User: The target is the Tox-ART-HYD1 domain-containing protein from Mizuhopecten yessoensis.

Target sequence: MAGEQTQTLYHHTTKEGANGILKSGHIKESTDMKIGAVYGPGVYMTSYGPEKSQEEIALNNYGNQKGIAIKILQAGKTDAIIAIDIPISQVDKVNSIRDIYIANGNVTLRDKKYSLYVRDVCGNAIIRLQCNSHLSSRSSNDVL

Starting minibinder: QITEAQDELLALLGHSDDDFLEAFNGMDPETRAALERAMEYVLRNGPPRIRDRIRELLEKARRQ

This is the structural model for those sequences.
């Protein structure tokens, strides 16, 4: 487990969603097709990280329709980013032109390295939290 | 191998009925026709969850 090959993937969500994830310690799988679980149940992630614009992320995650992307941005669904070093064996790359990965089941944070970014009013991703896996560290370096 | 129209269809199916219909009805005719062909393909070849979703949306669109 500690020696498994990992990759960094990103879960984009609202600020409220990110707070809930941090409080619960896991990212809950999505199961409802009408709210994004088109490729089946799981945690949807992408290799697109904080270096991408919020518009690029919205178009990747939700499709190329500008009207939809505007609604996604207005709903704040790209305002927070959870970066996770996740075992390659836990995720599947979707057969899509878009960059989409699905983890089967909930994704637990405690046994993984993860970071939280929050977008400011200019769209810049600002790191708010950086945590190492509890398996390789006795404590995390939490910051507010 | 997935086409651009099939890929976009799958993305659009992940939205509410109203958002799907708004996007679909706002497309230029060529784009809409490509999406309709993708829907026909997926109705014949796709998994049951996706076929059911497409049928639901087409039924709602016809009631307009």
């Amino acid at each position: 487990m500690a020696g498994e090959q990992t990759q960094t993937l990103y879960h984009h969500t609202t600020k409220e969603g990110a707070n809930g994830i941090l409080k619960s310690g896991h990212i809950k799988e999505s199961t409802d097709m009408k709210i994004g679980a088109v490729y089946g149940p799981g945690v949807y992630m992408t290799s697109y990280g904080p270096e991408k614009s919020q518009e690029e992320i919205a178009l990747n995650n939700y499709g190329n329709q500008k009207g939809i992307a505007i609604k996604i941005l207005q709903a704040g669904k790209t305002d927070a980013i959870i970066a996770i070093d996740i075992p390659i064996s836990q995720v599947d790359k979707v057969n899509s032109i878009r960059d989409i990965y699905i983890a089967n089941g909930n994704v637990t944070l405690r046994d993984k390295k993860y970071s939280l970014y929050v977008r400011d009013v200019c769209g810049n991703a600002i790191i708010r939290l950086q945590c190492n896996s509890h398996l390789s560290s006795r404590s995390s370096n939490d910051v507010l | 191998q997935i086409t651009e129209a099939q890929d976009e269809l799958l993305a659009l199916l992940g939205h509410s009925d109203d958002d799907f219909l708004e996007a679909f009805n706002g497309m230029d005719p060529e784009t809409r026709a490509a999406l309709e062909r993708a829907m026909e393909y997926v109705l014949r070849n796709g998994p049951p969850r996706i076929r059911d979703r497409i049928r639901e949306l087409l039924e709602k669109a016809r009631r307009q």

Advisor: Every structure here, and every gain, loss or lack of change, is a computational estimate rather than a measurement.

User: The first step edits the starting binder, our baseline, with G14Y and D19T. Is there any predicted binding penalty?

Advisor: Yes, a penalty. In the binder's first helix, G14 makes a backbone-to-backbone hydrogen bond with target G36, which tyrosine replaces with a contact to target Y62. In the second helix, D19 forms a salt bridge with target K71, whereas uncharged threonine rests against target I68. Binder L12 also loses target Q65, and binder I50 and R53 lose target M33. Either edit could be responsible, and neither is kept.

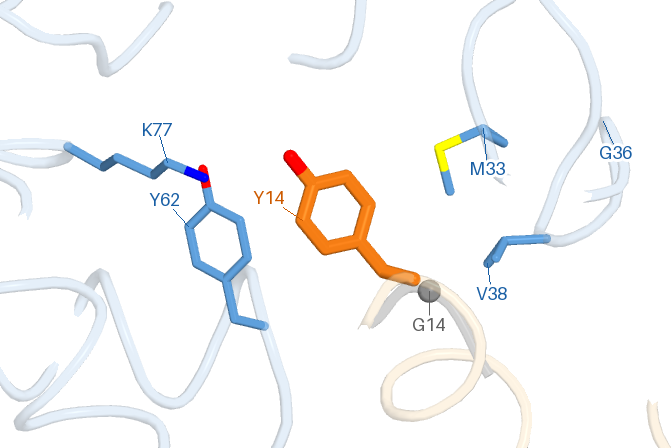
G14Y near target G36, V38 and Y62, with the old side chain in gray, the new one in orange and target residues in blue. Only one of the repeated predictions is pictured each time, with dashes for its possible hydrogen bonds; the discussion ignores those that don't recur across predictions.

User: Is the binder predicted to bind better with L10N and G14A?

Advisor: No, worse. Binder L10, in the first helix, lies against target V38 and Y39, while the smaller, polar asparagine reaches only V38. Alanine at 14 loses the bond to target G36 and finds no lasting partner. The salt bridge from binder D17 to target K34 goes too, as do the contacts of I50 and R53 with target M33. The baseline stays.

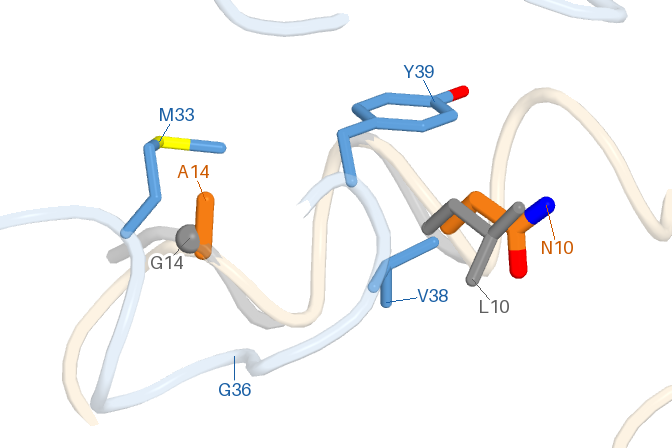
G14A and L10N beside target M33, G36, V38 and Y39.

User: Do D7G and L12A give better predicted affinity than the baseline has?

Advisor: No, far poorer affinity, and the binder can no longer be placed reliably. Both positions are in the first helix. D7 hydrogen-bonds to target S96 and the backbone of I97 and pairs with the charge of R98, while L12 leans on target Q65. The edits strip away those side chains, and glycine tends to loosen a helix, but their effects can't be separated.

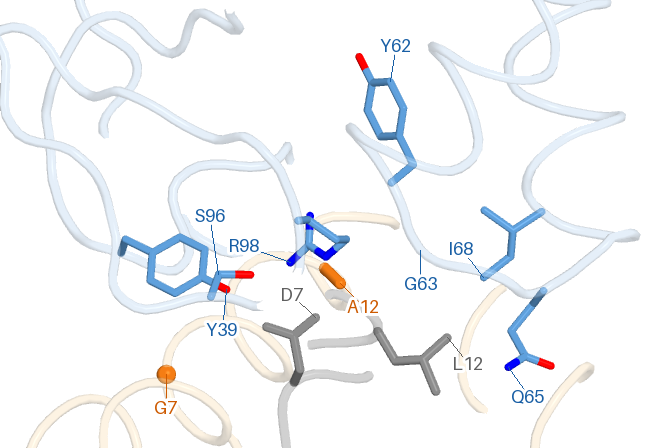
D7G and L12A, laid onto the baseline's pose, near target Y39, Q65, S96 and R98.

User: Any predicted penalty from H15E with R53I?

Advisor: Yes, a large one, with no trustworthy model of the complex. Binder H15, in the loop after the first helix, hydrogen-bonds to the backbone of target Y62 and nestles against Y62 and I68. Glutamate has no ring and normally can't donate a hydrogen bond. R53, in the binder's fourth helix, touches target M33 and K34. Isoleucine removes a positive charge close to K34, but any relief fails to rescue the pair.

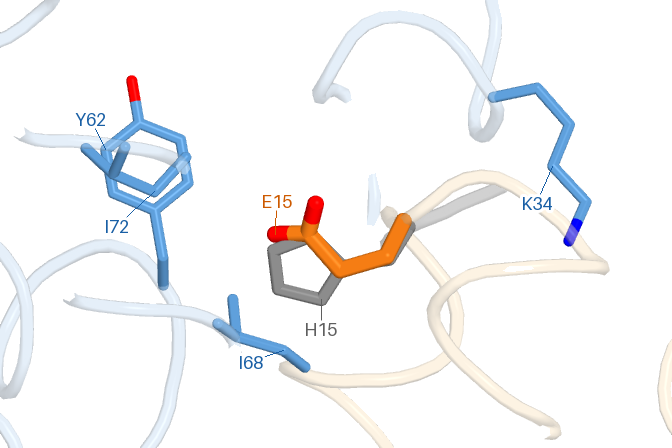
H15E among target K34, Y62, I68 and I72.

User: Does the modelled binder bind better with E8F alone?

Advisor: No, worse. From the first helix, binder E8 sits against target G63 and N64 and hydrogen-bonds to the N64 backbone and to Q65. Phenylalanine still touches N64 and Q65 but cannot make those bonds, and binder D7 loses its bond to the target I97 backbone. This polar loop seems to favor hydrogen bonding over hydrophobic bulk.

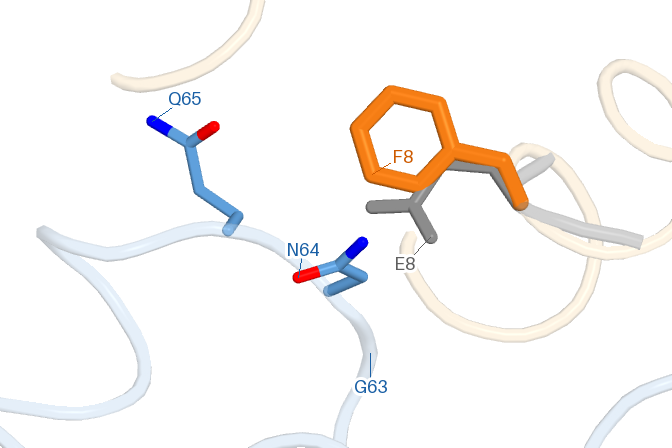
E8F next to target G63, N64 and Q65.

User: Does L10Q improve on the baseline's predicted affinity?

Advisor: No, the affinity is poorer, and the binder's placement becomes uncertain. With no other edit involved, this points to position 10 itself. A flexible polar amide is probably a poor substitute for leucine against the largely nonpolar side chains of target V38 and Y39.

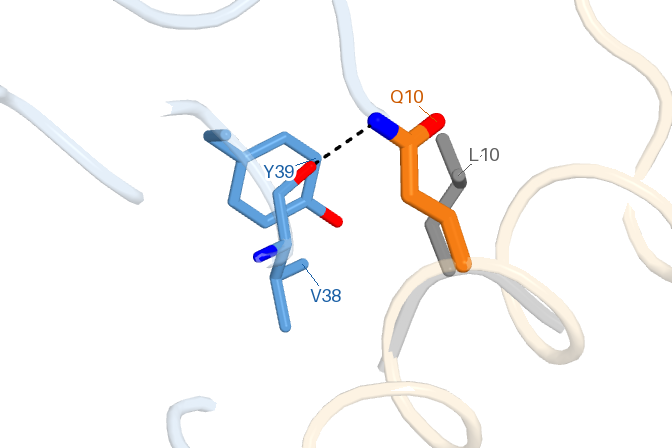
L10Q facing target V38 and Y39.

User: Is a binding penalty expected from A11L and L13K?

Advisor: Yes, a heavy one, and no dependable binding arrangement emerges. In the first helix, binder A11 sits against target R98, and L13 only grazes target M33 and V38. Leucine may be too big for the space at 11, or lysine may put a charge in unwelcome surroundings. The pair doesn't tell us which.

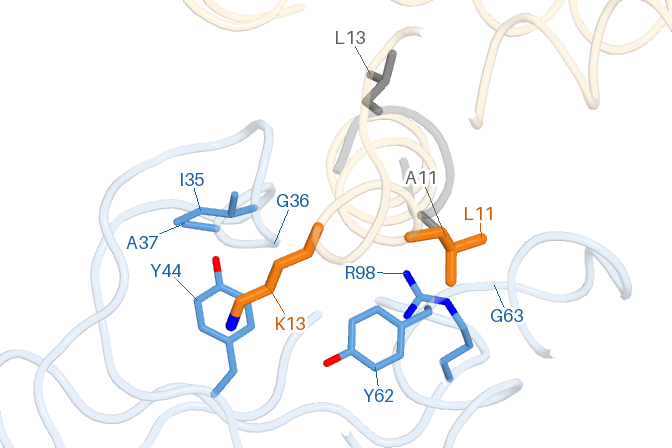
A11L and L13K, overlaid on the baseline's pose, near target G36, Y62 and R98.

User: Is binding predicted to be better with E22Q?

Advisor: No, worse. Binder E22, in the second helix, forms a salt bridge with target K71. Glutamine is about the same size and still hydrogen-bonds to K71, but it is neutral. The bridge from binder D17 to target K34 also disappears. The negative charge itself appears to matter here.

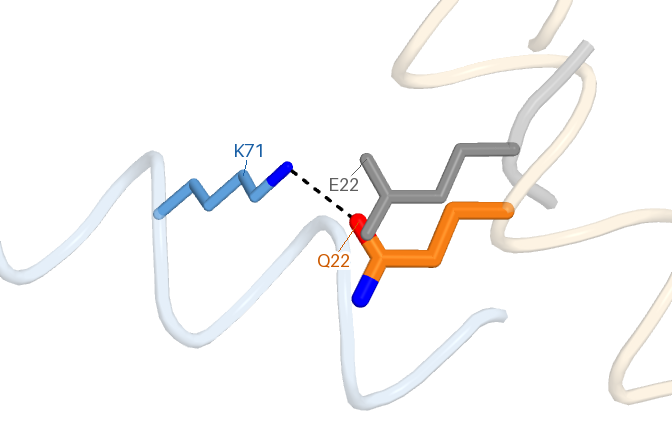
E22Q beside target K71.

User: Do E8S and G14W give better computed affinity than the baseline?

Advisor: No, much poorer affinity, and the model can't settle on where the binder sits. Serine may be too short to reach target N64 and Q65 as E8 does. Tryptophan puts a very large side chain where glycine lets the binder's backbone approach target G36. Either or both could be at fault.

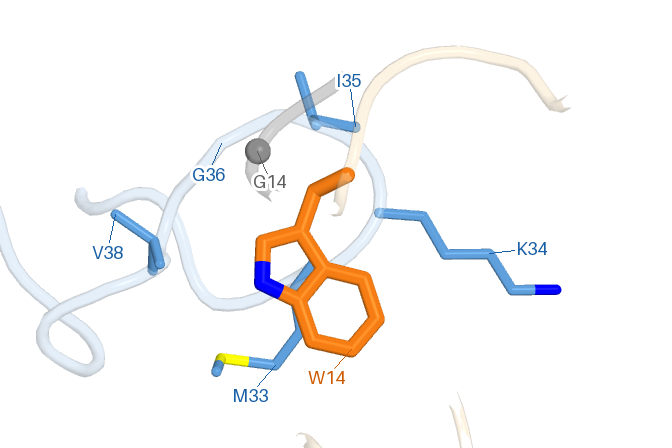
G14W near target M33, K34, I35, G36 and V38.

User: Any predicted penalty from M27E?

Advisor: Yes, a penalty. Binder M27, in the loop after the second helix, rests against target Q65. Glutamate hydrogen-bonds to Q65 instead, yet that doesn't compensate. An exposed hydrogen bond competes with water, so it may be worth less than methionine's nonpolar contact. The starting design remains the baseline.

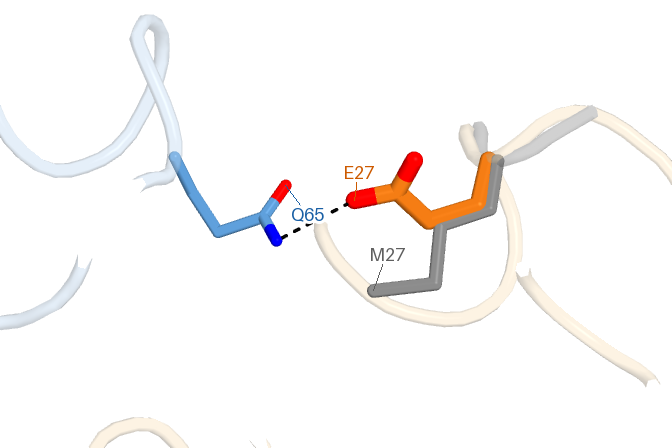
M27E next to target Q65.

User: Is the binder expected to bind better with D7S and E30A?

Advisor: Yes, better, and both edits enter the baseline. Serine at 7 keeps the contact with target I97 but gives up aspartate's hydrogen bonds and its salt bridge to target R98. Binder I2 now reaches target N95. Position 30, in the third helix, has no stable contact with the target before or after. A smaller residue at 7 may let this end of the helix settle differently, but neither edit can be credited alone.

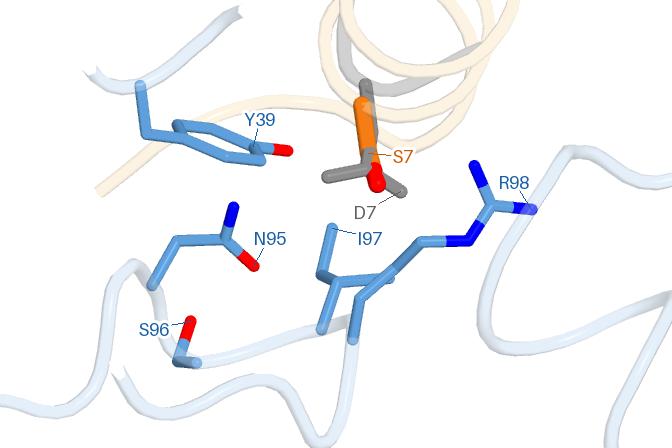
D7S among target Y39, N95, S96, I97 and R98.

User: Does R51A give better predicted affinity than this new baseline has?

Advisor: Yes, better affinity, so it is carried forward. Position 51, in the binder's fourth helix, makes no lasting target contact as arginine or alanine. Elsewhere, binder I2 trades its contact with target N95 for a backbone hydrogen bond to S96, and binder E4 picks up target I97. The effect is presumably indirect, since local contacts don't explain it.

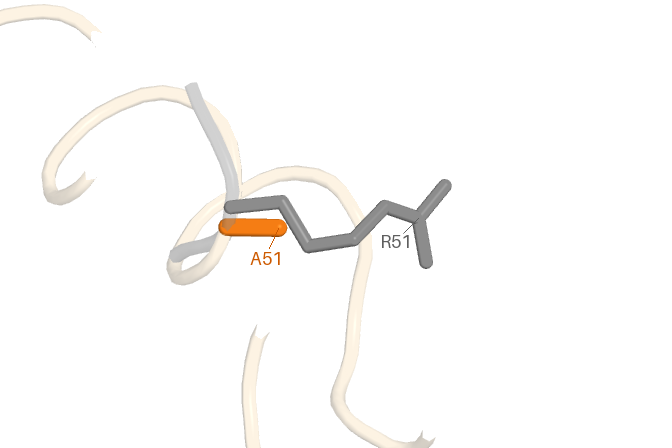
R51A, with no target residue close enough to be drawn.

User: Does S7V carry any predicted penalty?

Advisor: Yes, a large penalty. In the current baseline, binder S7 touches target I97 and hydrogen-bonds to R98. Valine touches both but has no hydroxyl for that bond. Binder I2 also loses its bond to target S96, and L10 loses target V38. The site seems to suit a small polar side chain, and a branched nonpolar one may nudge the helix out of place. Serine stays.

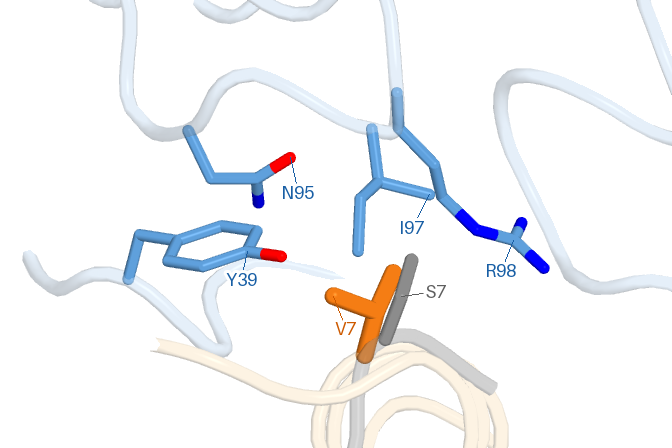
S7V near target Y39, N95, I97 and R98.

User: Does the modelled binder bind better with E4D and G14V?

Advisor: No, far worse. Aspartate at 4, early in the first helix, keeps the contact with target I97. Valine at 14 presses against target G36 and Y62, but the backbone bond to G36 is gone. Binder D19 gains some contact with target K71, while I2, D17 and R49 lose their polar links to target S96, K34 and V38, respectively. Crowding at 14 is a plausible cause, though E4D may contribute.

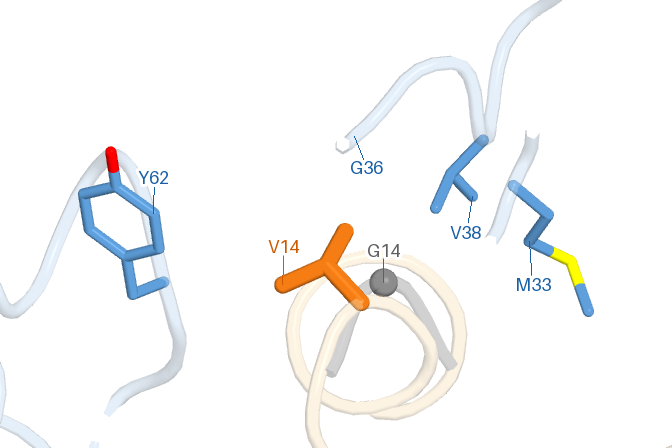
G14V against target M33, G36, V38 and Y62.

User: Do L10Y and D52R give better predicted affinity than the baseline?

Advisor: Yes, better affinity, and both are kept. Tyrosine at 10 meets target V38 and Y39, as leucine does, and its broad ring may cover them more fully. Position 52, in the fourth helix, has no persistent target contact with either charge. The gain comes even though binder I2 loses its bond to target S96, and it can't be assigned to one edit.

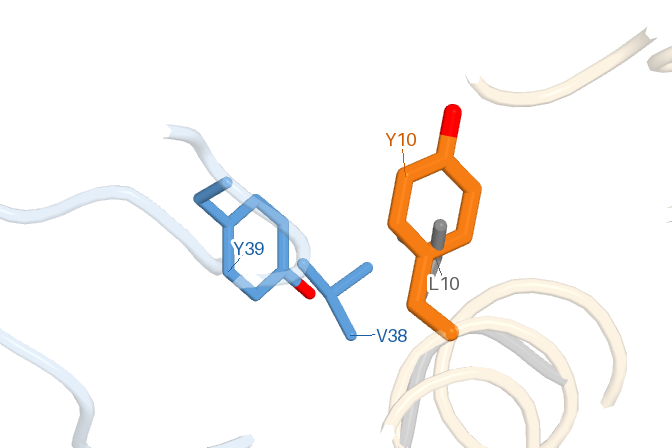
L10Y facing target V38 and Y39.

User: Any predicted penalty from Y10H and G46A?

Advisor: Yes, a large one, so neither is kept. Histidine, a smaller and more polar ring, holds on to target V38 but loses Y39, as asparagine does. Position 46, in a binder loop, has no regular target contact either way, though replacing glycine could strain the loop and add to the loss.

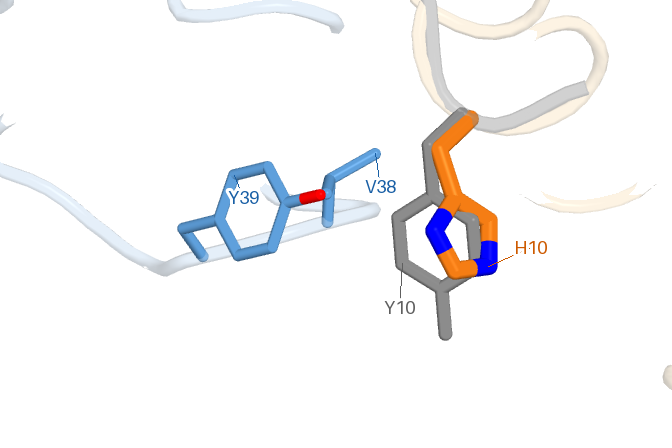
Y10H beside target V38 and Y39.

User: Which design comes out best overall?

Advisor: The one carrying D7S, L10Y, E30A, R51A and D52R. It is predicted to bind far better than the start, and its interface is modelled with confidence.

Final sequence: QITEAQSELYALLGHSDDDFLEAFNGMDPATRAALERAMEYVLRNGPPRIARRIRELLEKARRQ

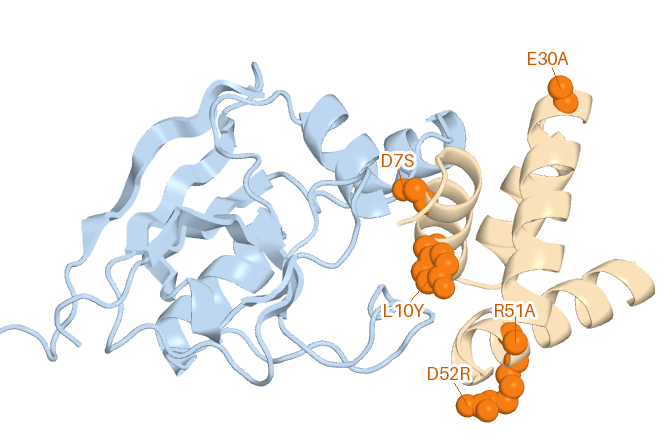
The whole final complex, with the target in pale blue, the binder in pale orange and side chains that differ from the start as orange spheres.

User: What does this target want from a binder?

Advisor: The predictions favor a first helix that fits closely against the target's loops. Binder position 7 does well with a small polar serine, which in the final design hydrogen-bonds to target N95 and R98. Position 8 suits glutamate, which bonds to target N64 and Q65 and now also pairs with R98. Position 10 prefers leucine or tyrosine, spanning target V38 and Y39. Glycine looks safest at 14, facing target G36, although every replacement there comes with a second edit. Paired edits likewise give tentative support to A11, L12 and H15.

Beyond that helix, the predictions favor acidic side chains facing the target's lysines, with D17 at K34 and with D19 and especially E22 at K71. Binder M27 rests on target Q65, and R49, I50 and R53 cover target M33. Positions outside the interface can matter too, as R51A shows.

They disfavor valine at 7, phenylalanine at 8, amides or histidine at 10, added bulk at 14, a neutral amide at 22 and glutamate at 27.